Mutating a nanobody against a PemK/MazF family toxin

The binder covers a surface made mostly of loops on a type II toxin-antitoxin system PemK/MazF family toxin from Rotaria sordida. This patch offers two tyrosines, a glutamine and a scattering of charged side chains. All structures and binding effects here are computed; none of these binders has been made or tested.

Target sequence: MRAKISIKHIYAAGDLATMFIYNLGKKLRPVVILSSSMHNKLRGARLIIAPLSSKPSNTALHQFAINPTDTLYEQVLKQKSNILFDYSAMIPPSYVKPTYDGLNEATLEATLIWWRWCINSILVAD

Starting nanobody: QVQLVESGGGLVQAGGSLRLSCTASGRTDDIVLVAWFRQAPGKERDRVSAINWSDGSTWYHDSVKGRFTISRDNAKNTVYLQMNSLKPEDTAVYYCAAVTREDYQTRKPYRYWGQGTQVTVSS

This is the structural model for those sequences.
Amino acid sequence: MRAKISIKHIYAAGDLATMFIYNLGKKLRPVVILSSSMHNKLRGARLIIAPLSSKPSNTALHQFAINPTDTLYEQVLKQKSNILFDYSAMIPPSYVKPTYDGLNEATLEATLIWWRWCINSILVAD
Amino acid sequence: QVQLVESGGGLVQAGGSLRLSCTASGRTDDIVLVAWFRQAPGKERDRVSAINWSDGSTWYHDSVKGRFTISRDNAKNTVYLQMNSLKPEDTAVYYCAAVTREDYQTRKPYRYWGQGTQVTVSS
């Protein structure tokens, strides 16, 4: 839009974006950004994301339910959805497109607490 | 700061159409989302439709999907809501609201609102 100044989008934890997942079909998927803006602004940094799904799952341990009202502007989610932490991935920023919506502050805090708990449960030594 | 002014409301028979306009002024180059809300007497304000200012992607409440169309004219800083096949339950005051980049970055709710325009659908 502005030819004089190019403003790079810097993702922050809690942002909602859409992602093309070509090895799983041609559908845009909502994802939540889990990595912080301090990390994401670094040159070459990959984003840590988790996809959202409205489909029920039995693995509540690695999932966190959110409603559209848990987002700032209700722009992305149409119905109750689960953040799928066990499907998290590190991806280049070019794979996602910003939605300009995000988790509200309380839901972001809860999401990150649950994410840390999921990581700790995964990293337990055998 | 952003100012929003709605227009285009009025009285219409069921099955009819109206086109609402929301014109933005002030610091309009910071707007990232515009939404239409409606509020019937004694009810909470509900989001009807929204448009992403940067890529034009749209959202519709299920109750209006297929009947209402949101669009924008960036040259006029104006968002339109084309309302077709109107029903008496669409009767409400319609408000436009905007989110700026700063609002999004600081996780603020919708802060910029118009004065509202009355839509009345008679049976």

Numbering is sequential along each chain, without an antibody scheme. Initially, the binder's CDR3 lies against target D15, Y73 and Y100, while CDR1, CDR2 and framework R47 reach target Q75. Each mutant is compared with its parent, the best design so far.

1. R101->S shortens a CDR3 arginine that hydrogen-bonds to target Y100. The mutant's predicted binding is weaker than the parent's, and the parent stays. No reliable placement emerges, so we can only suggest that serine lacks the reach this position needs.

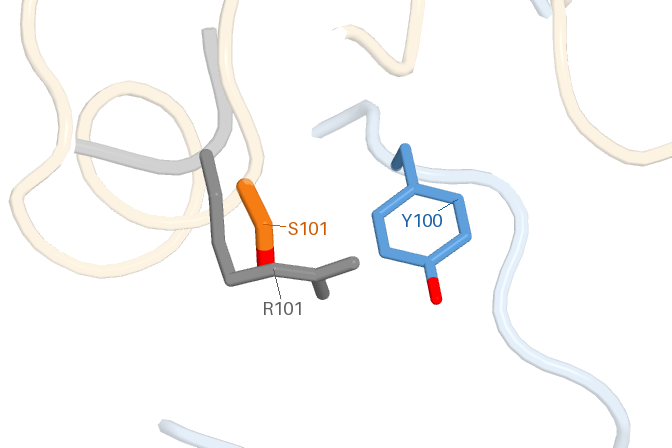
R101->S near target Y100, with the old side chain gray, the new one orange and target residues blue, as in all close-ups. Dashes in these pictures mark polar contacts in a single prediction; a bond that most other predictions lack is treated as absent in the text.

2. L33->A + Y110->D changes a CDR1 leucine resting against target Y73 and Q75, and a CDR3 tyrosine that also meets Y73. The prediction: probably a much worse binder, so neither mutation is kept. Its position on the target is uncertain. Both changes remove nonpolar surface around Y73, a plausible cost that we cannot divide between them.

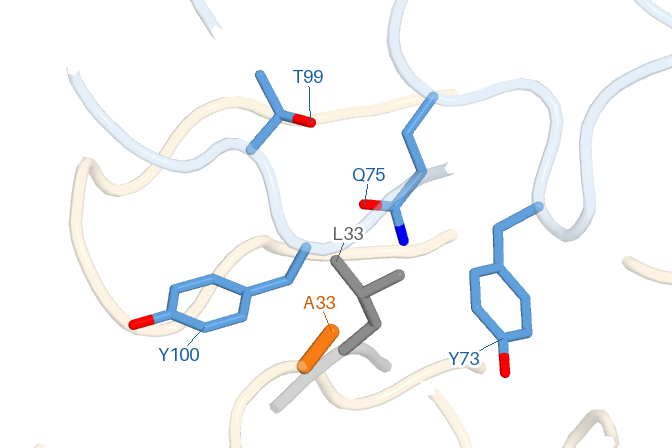
L33->A with target Y73, Q75, T99 and Y100.

3. Y110->K alters only the binder tyrosine beside target Y73. Carrying it, the modelled complex appears far less stable than the parent, which is retained. There is no trustworthy geometry to inspect, but a flexible, charged chain is probably a poor substitute for a ring next to Y73.

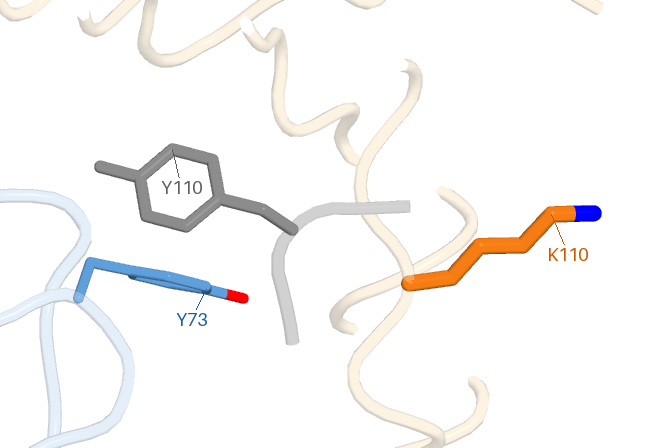
Y110->K laid onto the parent's pose, beside target Y73.

4. L33->H + Y104->N replaces the leucine at target Y73 and Q75, along with a CDR3 tyrosine that hydrogen-bonds to target D15 and nestles among D15, Y73, Y100 and D101. Binding is predicted to be weaker, and the pair is dropped. The mutant does not settle convincingly on the target. Asparagine may leave the tyrosine's space underfilled, though histidine could also contribute.

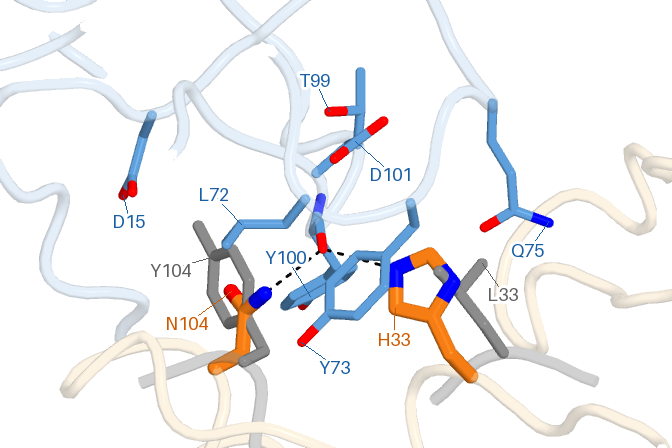
L33->H + Y104->N with target D15, Y73, Q75, Y100 and neighbours.

5. S57->D + Q105->R changes a CDR2 serine that grazes target Q75 and a CDR3 glutamine with no lasting contact. The computed verdict is probably a better binder, and this becomes the parent. The backbone of D57 hydrogen-bonds to Q75, and binder W59 now meets target K78; R105 finds no steady partner. Binder D29 loses its salt bridge to target R2, and binder R101 its bond to Y100. An acid near K78 may help, but neither mutation is tried alone.

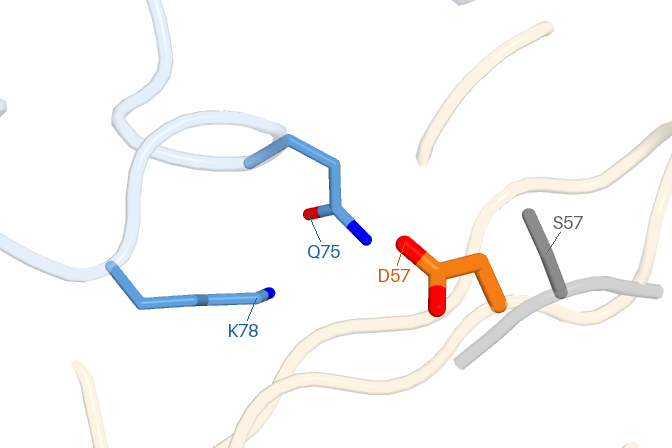
S57->D with target Q75 and K78.

6. L33->R + V99->E puts charges at two binder positions touching target Y73, the first also touching Q75. The modelled complex appears less stable, so the parent stands. Yet R33 hydrogen-bonds to Q75 and the backbone of target T99 and Y100, and E99 to Y73. Meanwhile binder R47 loses its hold on target E74. The new bonds may not repay the cost of stripping water from two charges.

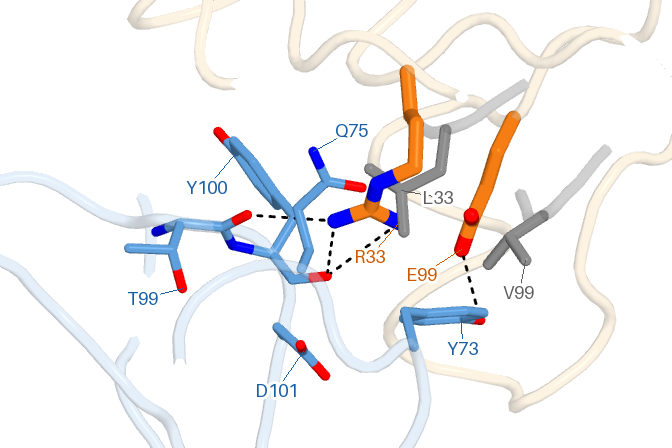
L33->R + V99->E with target Y73, Q75, T99, Y100 and D101.

7. I51->V trims a CDR2 residue that only brushes target Q75. Predicted binding is on par with the parent's, and isoleucine is retained. Valine brushes Q75 in the same way, suggesting that the missing carbon does little at the interface.

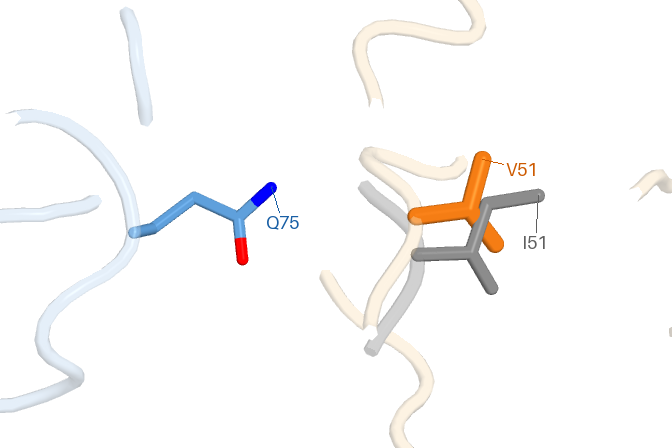
I51->V near target Q75.

8. Y104->F removes the hydroxyl from the binder ring that hydrogen-bonds to target D15 and now lies among H9, D15, Y73, Y100 and D101. The prediction is probably a better binder, and F104 is carried forward. The bond to D15 and the H9 contact go, but the ring keeps its other neighbours and adds target L72. This pocket seems to value aromatic bulk above the hydrogen bond.

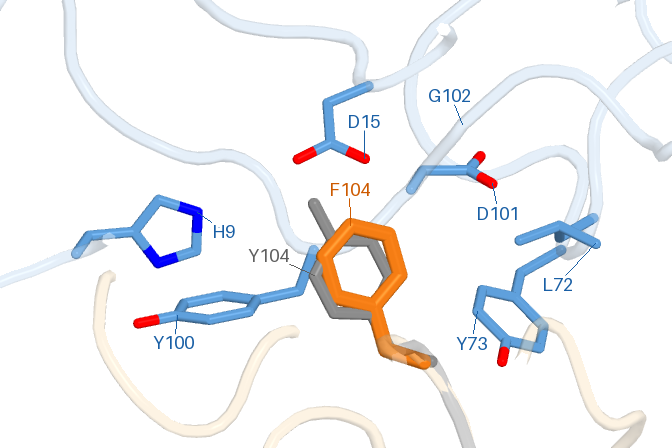
Y104->F among target H9, D15, L72, Y73, Y100 and D101.

9. L33->V + F104->V shrinks the leucine at target Y73 and Q75 and the ring lying between target L72, Y73 and Y100. The computed complex appears far less stable, and both mutations are discarded. No dependable arrangement is found. Both valines are nonpolar, so size or shape probably matters at one or both positions.

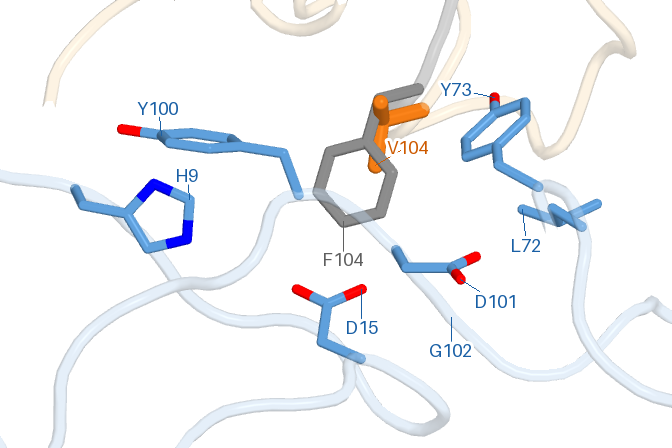
F104->V with target D15, L72, Y73, Y100 and neighbours.

10. R101->K + Y110->M changes an arginine now only skimming target Y100 and the tyrosine against target Y73. Predicted binding is weaker than that of the parent, which stays. M110 still meets Y73, but K101 has no steady contact, and binder R47 and D57 lose hydrogen bonds to target Q75. That loosening may explain the result; either mutation could cause it.

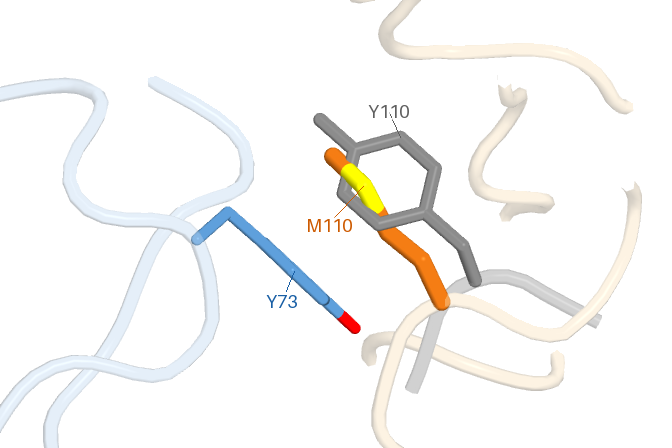
Y110->M beside target Y73.

11. S54->M + F104->N replaces a CDR2 serine at the fringe of target Y100 and the phenylalanine in the neighbouring pocket. The forecast: probably a much worse binder, and it is not adopted. Its placement is unresolved. As in mutants 4 and 9, losing the ring at 104 is the likely cause, though a second mutation again clouds the inference.

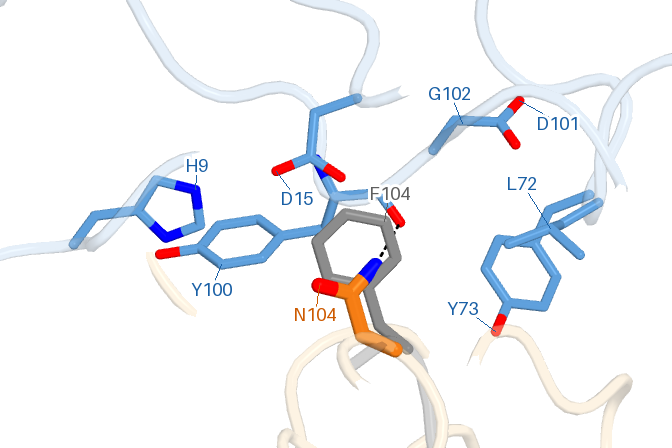
F104->N with target D15, L72, Y73, Y100 and neighbours.

12. A50->S adds a hydroxyl to a CDR2 residue in faint contact with target Q75. With it, the modelled complex appears more stable, making this the parent. S50 hydrogen-bonds to Q75, while binder R47 gives up its own bond to Q75 and forms a salt bridge with target E74. A small polar group may satisfy the glutamine and free the arginine for the acid.

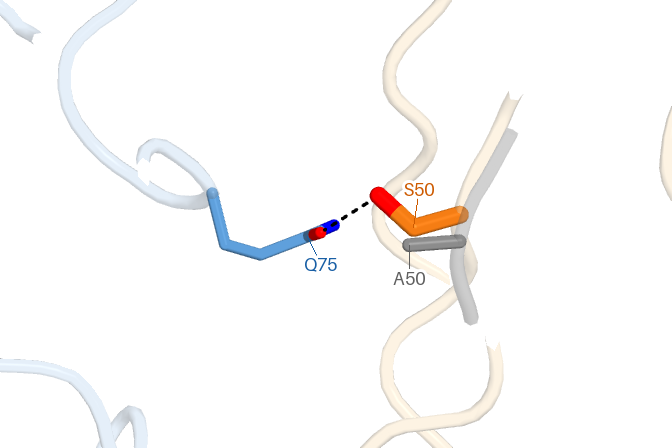
A50->S beside target Q75.

13. T58->S + W59->L changes a CDR2 threonine whose backbone hydrogen-bonds to target K78 and a tryptophan lightly touching target E74, Q75 and K78. Binding is expected to be weaker, so the parent is kept. L59 sits against Q75 and K78, but S58 loses the backbone bond, and a salt bridge from binder D57 to K78 disappears. The poorer grip on this lysine is a plausible cause.

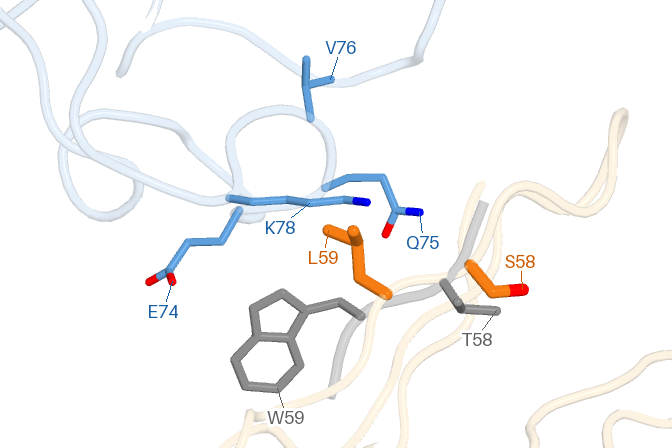
T58->S + W59->L with target E74, Q75, V76 and K78.

14. Y110->Q swaps the binder ring beside target Y73 for a neutral amide. The prediction is probably a worse binder, and tyrosine stays. Q110 still touches Y73, but binder F104 loses target L72, and binder R47 its bond to the backbone of target E74. Since every replacement at 110 fares worse, alone or paired, the ring may help hold CDR3 in shape.

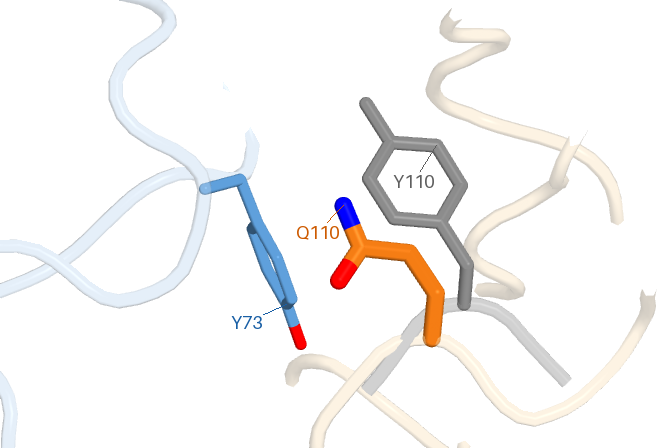
Y110->Q beside target Y73.

15. W53->P + R111->Q changes residues in CDR2 and CDR3, neither with a persistent target contact. The computed complex appears more stable, and both are kept. P53 lies against target M1, while Q111 stays unengaged. Binder R47 loses its salt bridge to target E74, and binder Y110 its contact with Y73. Proline may shape CDR2 to receive the target's N-terminus, but its effect is not isolated.

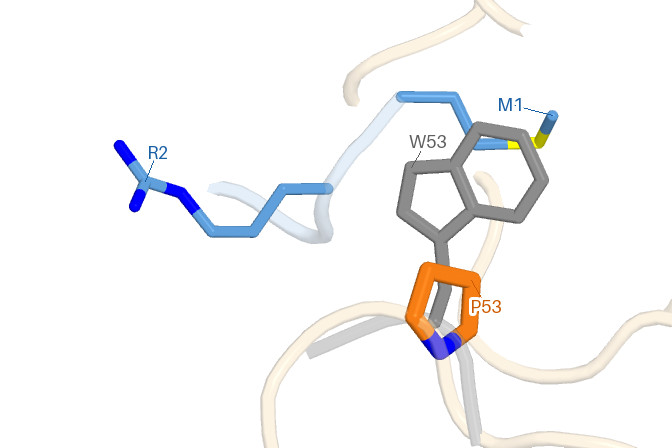
W53->P with target M1 and R2.

Mutant 15 is the best overall, with a confidently modelled interface and predicted binding far better than the start's. It carries A50->S + W53->P + S57->D + Y104->F + Q105->R + R111->Q.

Final nanobody: QVQLVESGGGLVQAGGSLRLSCTASGRTDDIVLVAWFRQAPGKERDRVSSINPSDGDTWYHDSVKGRFTISRDNAKNTVYLQMNSLKPEDTAVYYCAAVTREDFRTRKPYQYWGQGTQVTVSS

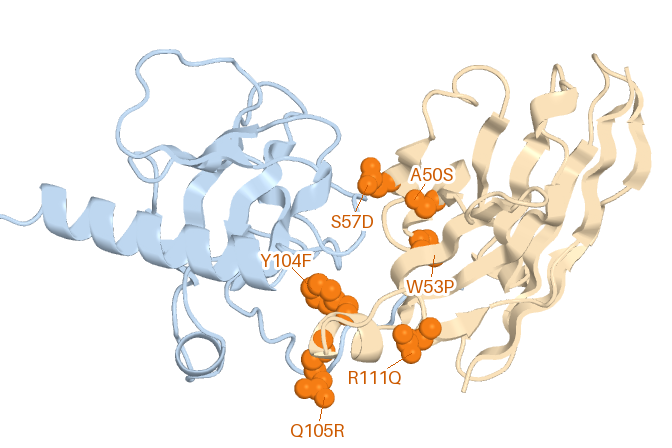
The final complex, with the target pale blue, the binder pale orange and side chains that differ from the start as orange spheres.

What does this target want? The predictions favor an aromatic ring at binder 104, phenylalanine over tyrosine, among target D15, L72, Y73, Y100 and D101. Around target Y73 they favor keeping binder L33 and V99 nonpolar, although these are only changed in pairs. Binder Y110 is worth keeping, perhaps for loop shape, since its direct contact fades in the final model. Arginine is preferred to serine at binder 101.

Target Q75 and K78 suit polar partners: serine at binder 50 and, less certainly, aspartate at 57, with T58 left in place and R47 bonding to the backbone of target Y73 and E74. Target M1 ends up cradled by binder A24, I31, V34, P53, N74 and N77, which supports proline at 53 without proving its role.

The predictions argue against shrinking the ring at 104, placing charges beside target Y73, or trading snug nonpolar contact for extra hydrogen bonds.